# Editing a helical minibinder against a stress-response A/B barrel protein

The target was a stress-response A/B barrel domain-containing protein from Bacteroidota.

Target sequence: MNETTRRKFLLSSGLAALSAAAPLAAEPEKKKDLFVHHVYFYLKNPDSAQDEAKLREGLDKLAKVPTIQLAHIGSPAPTNRSVIEKGYSVSWLCFFKNLIEEEIYQTHPIHLKFIEEYSHLWEKVVVYDSIGPKR

Starting minibinder, 81 residues: SFEEEFEEYLKGLSKEELKEEIRELVEMLKEEGEYDPELVYMLIMAMTVAVARFGDYDDEEFEPLIEEALEIIRREREAQQ

Backbone model:
């Protein structure tokens, strides 16, 4: 059975194989933690407004991944304390319910396409992943 | 498109039906001897819809099912490399 036939069979089988739904008993969801995924992009050409615009275009598309609870695309803020890291070009901050949903984001076709199309723009990324209670 | 139709189909499933769909996709991928990009795509989409709609990590079956699905996807993609 070729791949096209298998897809058609799977879709038909999935519809025909739907079991009687058990009575809905979904308990109210309680969120215990929040996963923070924060990526700092260091562009190969940090002075190129065109390259930064291309990266932001890609991140706007990446923000469509459904497991993202909130996303922020930023630049270094105009702040002046010695502990402030300003060497990056673009900041990508995402919130997920947990590490499982962040891994689903990493596997998502939108994410894979983002890497394929835009990864030539940066020299490196620095990633901070953290988990803690939602306040 | 097929992608839009499949997503709408998944959104119409109950929680138990969606768990069964994911379970079936996992079993099909375990039985495959070769990388099957259409089944991998379908599994990723089903997981994505499931966690977005039902994100019930206190359900003793749900989280292990999603973790098993992720493990299979990792293996399939490594074999592709």
């Amino acid at each position: 059975m070729n791949e096209t036939t298998r897809r058609k069979f799977l879709l038909s089988s999935g519809l025909a194989a739907l079991s009687a739904a058990a009575p809905l008993a979904a308990e109210p969801e309680k969120k215990k933690d929040l996963f923070v995924h924060h990526v700092y992009f260091y562009l190969k050409n940090p002075d190129s407004a065109q390259d930064e615009a291309k990266l932001r275009e890609g991140l706007d598309k990446l923000a469509k991944v459904p497991t993202i609870q909130l996303a922020h695309i930023g630049s270094p803020a105009p702040t002046n304390r010695s502990v402030i890291e300003k060497g990056y070009s673009v900041s990508w901050l995402c919130f997920f319910k947990n590490l499982i949903e962040e891994e689903i984001y990493q596997t998502h076709p939108i994410h894979l396409k983002f890497i394929e199309e835009y990864s030539h723009l940066w020299e490196k990324v620095v990633v901070y992943d953290s988990i803690g209670p939602k306040r | 498109s097929f992608e839009e139709e499949f997503e709408e189909y998944l959104k119409g499933l109950s929680k138990e039906e969606l768990k069964e769909e994911i379970r079936e996709l996992v079993e099909m991928l375990k039985e495959e001897g070769e990388y099957d990009p259409e089944l991998v795509y379908m599994l990723i989409m089903a997981m994505t819809v499931a966690v977005a709609r039902f994100g019930d990590y206190d359900d003793e079956e749900f989280e292990p099912l999603i973790e098993e699905a992720l493990e299979i996807i990792r293996r399939e993609r490594e074999a592709q490399q």

The site comprised a helical surface spanning target I100 to L112, with loop residues P66, T67, K97, N98 and H108. The binder's third and fourth helices lay against it, while other contacts reached the target's N-terminal segment. All structures and binding outcomes here are computed predictions, unsupported by any affinity measurement.

Each round edited the reference, meaning the best binder so far, initially the starting design.

## Round 1: I66A and R77K

In binder helix 4, I66 rested against target I100, while R77 lay on target T107 and hydrogen-bonded to its backbone. With both shortened, the modelled interface deteriorated sharply, and the reference was kept. No reliable pose emerged, so lost hydrophobic packing or a lost hydrogen bond could only be suspected.

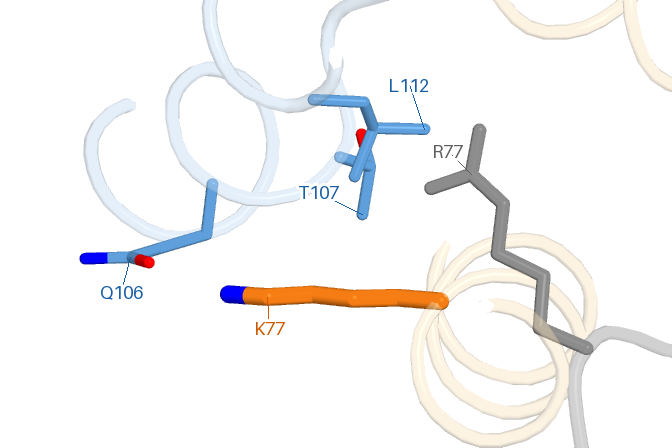
R77K laid onto the reference pose, with the old side chain gray, the new one orange and target Q106, T107 and L112 blue. Dashes in these pictures mark polar contacts in a single prediction; a bond that most other predictions lack is treated as absent in the text.

## Round 2: E21D and E67R

Binder E21, in helix 2, grazed target L10, and E67, in helix 4, contacted target I100. Predicted affinity was essentially unchanged, and neither edit was retained. D21 had no stable partner, the pose moved, and binder R74 lost its salt bridge to target E103. R67 still met I100, suggesting that this contact used the side chain's carbon stem, whatever its charge.

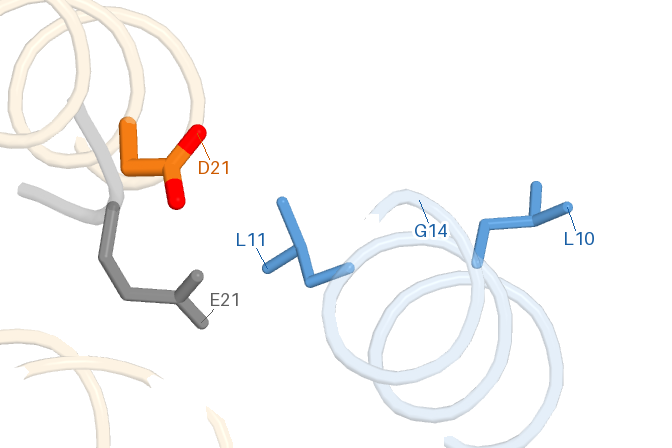
E21D with target L10, L11 and G14.

## Round 3: I66Y and R77S

An aromatic ring replaced the isoleucine beside target I100, and serine replaced the arginine bonded to target T107. The variant was far inferior by the score and was discarded. It could not be placed confidently. Tyrosine may have been too bulky, or serine too short to reach the target backbone.

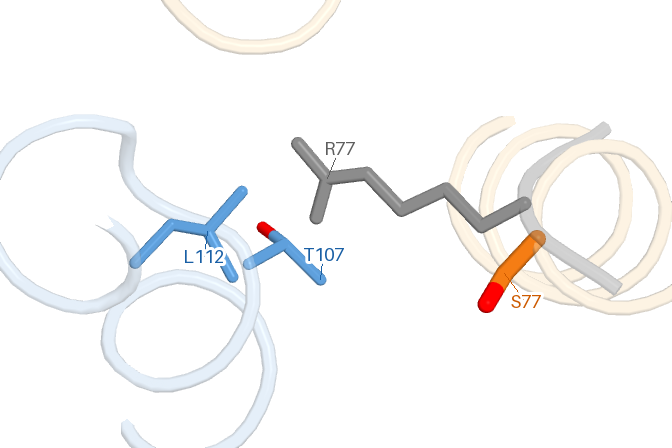
R77S overlaid on the reference pose, with target T107 and L112.

## Round 4: F6L and D36L

Binder F6, in helix 1, had no consistent contact, whereas loop residue D36 formed a salt bridge with target R6 near the like-charged target E3. The two leucines were expected neither to help nor to hurt, leaving the reference in place. In a shifted pose, L6 reached target L10 and L36 had no partner. Removing an attraction and a repulsion together may have balanced out.

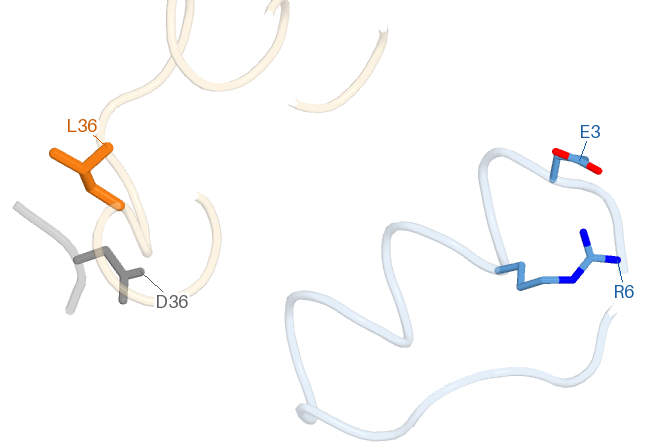
D36L with target E3 and R6.

## Round 5: E38R and I44V

Both edits fell in helix 3, where E38 touched target R7 close to the acidic E3, and I44 covered target T107 and P109. The modelled interface improved, and this variant became the reference. The binder repositioned, with V44 against target T107 and H108 and R38 lacking a lasting contact. Relief of charge repulsion or a better fit of the smaller valine could each have contributed.

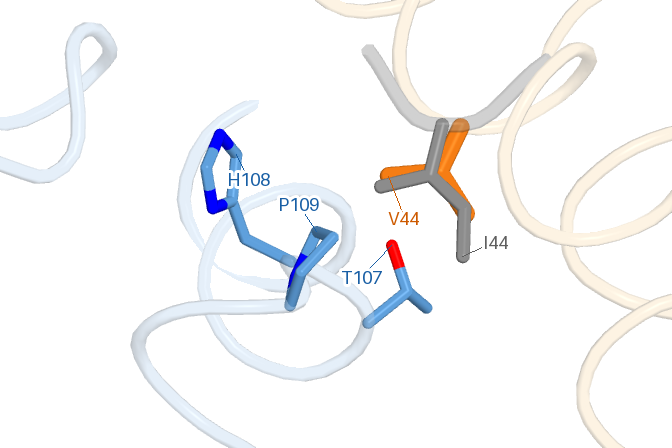
I44V with target T107, H108 and P109.

## Round 6: F2P and F54Y

Binder F2, in helix 1, now leaned on target F9, while F54, in helix 3, had no regular partner. Predicted affinity was lower with proline and tyrosine, so both were dropped. Neither engaged the target, although the altered pose brought binder E3 onto target L15 and binder E21 into a salt bridge with target R6. These gains apparently failed to offset the lost aromatic contact or a cost of the added hydroxyl.

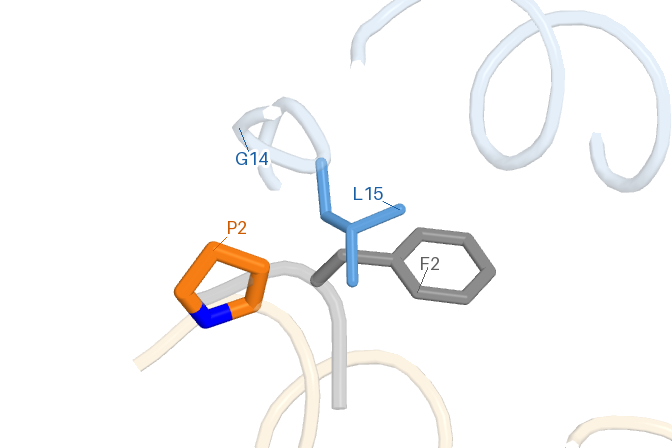
F2P with target G14 and L15, the old binder laid onto the new pose.

## Round 7: M45H and F54I

Within helix 3, M45 only brushed target H108, and F54 made no persistent contact. This pair was expected to hurt badly and was not adopted. No dependable binding geometry was found. The sparse original contacts did not explain so large a loss, though a rigid, polar histidine or a branched isoleucine might have disturbed local packing.

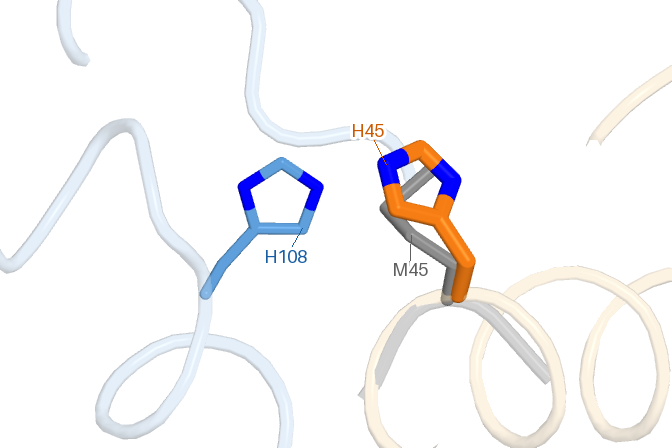
M45H superimposed on the reference pose, with target H108.

## Round 8: Y41L and L70R

Binder Y41, in helix 3, sat against target P109, and L70, in helix 4, against target E103 and I104. The modelled interface deteriorated severely, and the reference stood. The variant's placement was uncertain. Arginine could in principle pair with E103, but it probably put charge into a hydrophobic contact, while Y41L removed a ring well suited to packing against proline.

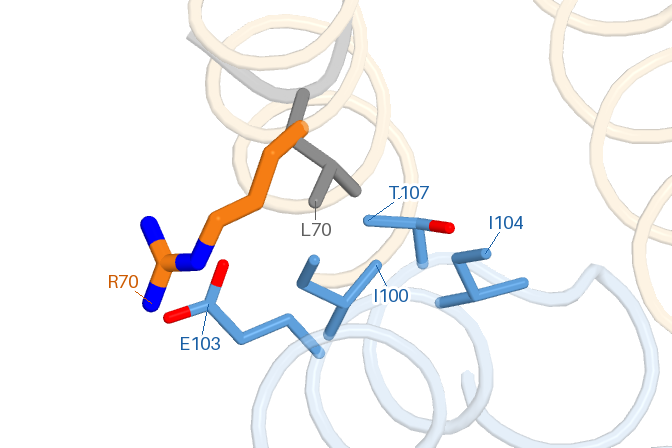
L70R laid onto the reference pose, with target I100, E103, I104 and T107.

## Round 9: E17D and R38H

Neither E17 in helix 2 nor R38 in helix 3 held a stable contact with the target. By the score, the variant was level with the reference, which was retained. D17 and H38 were similarly unengaged, consistent with tolerant positions outside the interface.

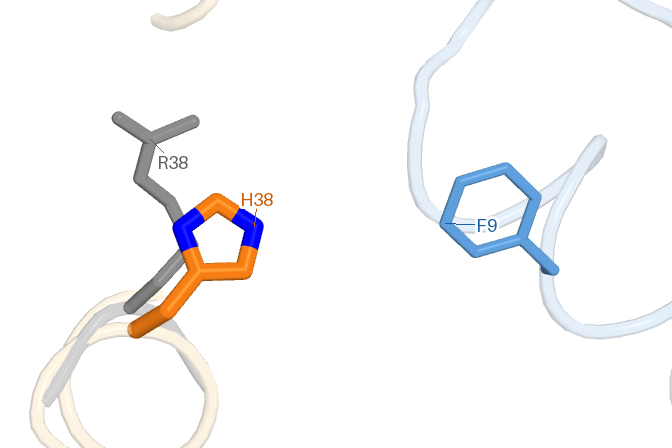
R38H with target F9.

## Round 10: S14Y and M45Q

Binder S14 occupied a loop without a steady target partner, and M45 lightly touched target H108. Predicted affinity was much lower, and the edits were set aside. No trustworthy pose remained. A second large loss involving a polar replacement for M45 suggested a need for hydrophobicity there, although neither round separated that edit from its companion.

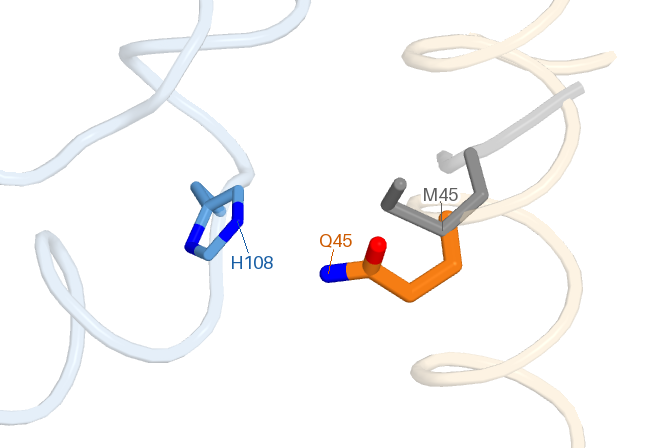
M45Q with target H108.

## Round 11: V44W and L70I

Binder V44 nestled against target T107 and H108, and L70 against target E103 and I104. Far inferior by the score, this variant did not replace the reference. It lacked a convincing bound arrangement. Tryptophan plausibly overfilled a space that had accepted valine and isoleucine, and moving the side-chain branch at position 70 may also have spoiled the fit.

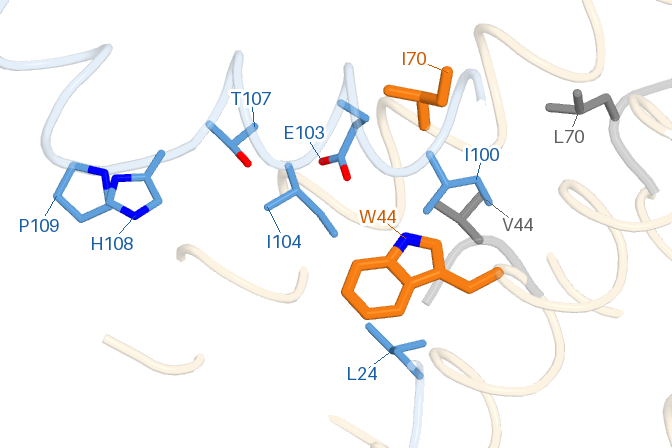
V44W and L70I with target residues including E103, I104, T107 and H108.

## Round 12: R38Y and E67G

Binder R38 had no fixed partner, and E67 by now only skimmed target I100. The modelled interface was about as good as before, and the reference did not change. The pose shifted, with neither Y38 nor G67 holding a contact. Tolerance of both arginine and glycine implied that the side chain at position 67 contributed little.

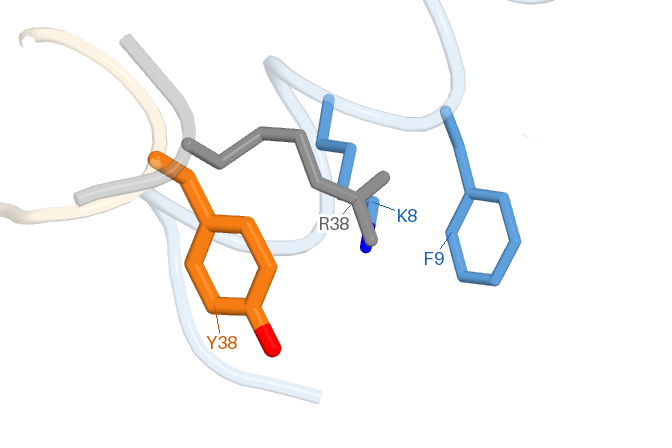
R38Y with target K8 and F9.

## Round 13: E17K and R77K

Lysine replaced both the unengaged E17 and R77, which hydrogen-bonded to the target T107 backbone and lay along T107 and L112. Predicted affinity hardly moved, and neither edit was carried forward. K17 found no partner, and K77 merely grazed target Q106. The hydrogen bond thus appeared dispensable here, making I66A the likelier cause of the loss in round 1, albeit on a different reference.

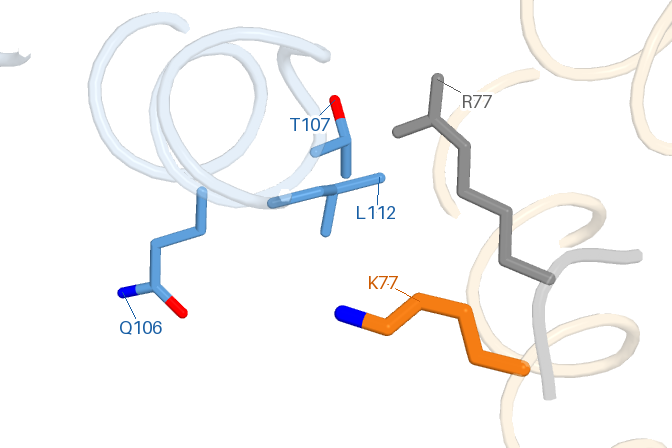
R77K with target Q106, T107 and L112.

## Round 14: L70A and R77W

These helix 4 edits shrank the leucine covering target E103 and I104 and put a bulky ring in place of the arginine beside target T107 and L112. Together they were expected to hurt greatly, so the reference was kept. The binder could not be positioned reliably. Alanine may have left a cavity, in keeping with the losses accompanying every L70 replacement, but crowding by tryptophan was also possible.

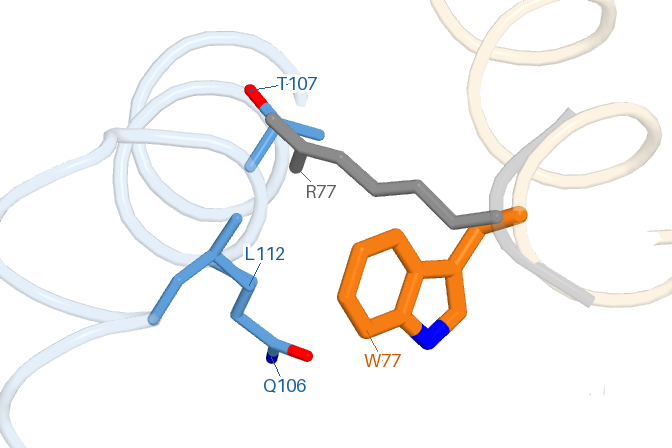
R77W overlaid on the reference pose, with target Q106, T107 and L112.

## Round 15: E34R and A52V

Neither binder E34, in a loop, nor A52, in helix 3, touched the target consistently. The modelled interface improved greatly, and the variant became the reference. V52 reached target P66, while R34 remained unengaged. As the pose adjusted, binder M45 settled against target P109 and binder F2 left target F9. Valine's extra methyl groups plausibly extended the hydrophobic face, although a contribution from the charge reversal could not be excluded.

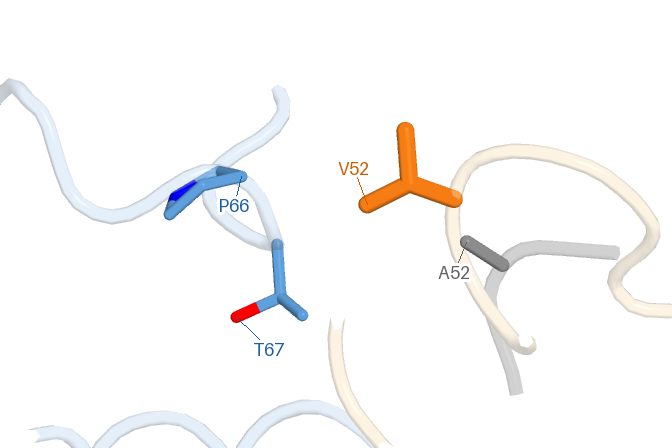
A52V with target P66 and T67.

## Round 16: T48G and V52A

In helix 3, T48 spanned target P66 and H108, and V52 also met P66. Trimming both gave far lower predicted affinity, and the edits were rejected. No well-defined pose survived. The smaller residues probably uncovered P66, and glycine may also have destabilized the helix.

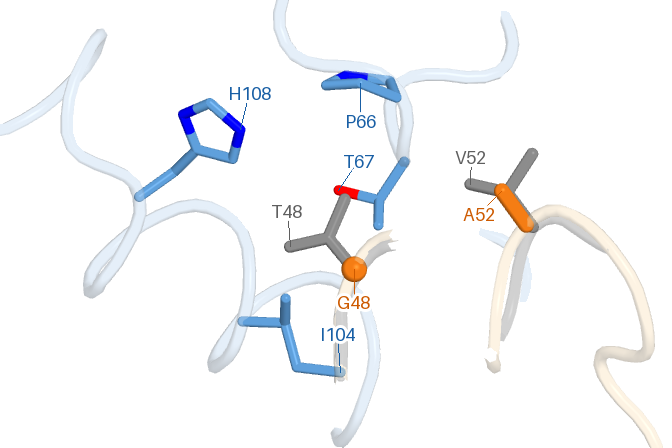
T48G and V52A laid onto the reference pose, with target P66, T67, I104 and H108.

## The resulting design and the target's preferences

The best design came from round 15 and carried E34R, E38R, I44V and A52V. It was far superior to the start by the score, with a confidently predicted interface.

Final sequence: SFEEEFEEYLKGLSKEELKEEIRELVEMLKEEGRYDPRLVYMLVMAMTVAVVRFGDYDDEEFEPLIEEALEIIRREREAQQ

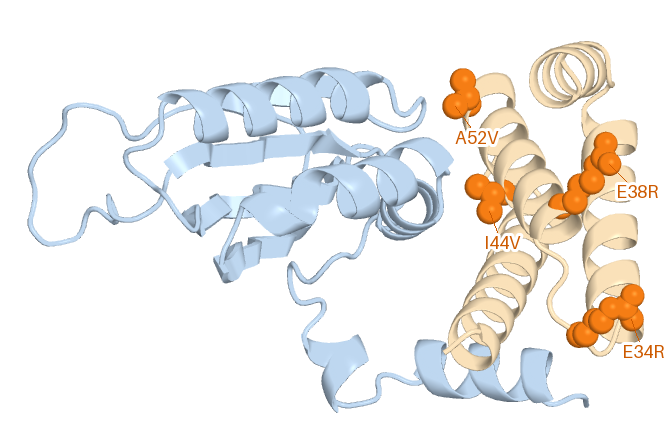
The whole final complex, with the target pale blue, the binder pale orange and side chains differing from the start as orange spheres.

The predictions favored a closely fitted, largely hydrophobic face on helices 3 and 4, and the best design did without the contacts to the target's N-terminal segment. On helix 3, this meant aromatic Y41 and flexible, nonpolar M45 against target P109, compact V44 against target T107, and small branched T48 and V52 against target P66. On helix 4, it meant aliphatic I66 on target I100 and L70 on target E103 and I104.

Several unedited binder residues completed the interface, though their importance went untested: M47 and V51 on target I104, I73 on target T107, Y57 hydrogen-bonded to target E101, and R74 paired with target E103. Binder position 77 accepted either long, basic side chain, while positions 17, 38 and 67 tolerated varied chemistry.

Because edits came in pairs, these preferences remain inferences. Within that limit, the predictions argued against great bulk at binder position 44, polar residues at 45, truncation at 48 and 52, and changes of size, shape or charge at 66 and 70.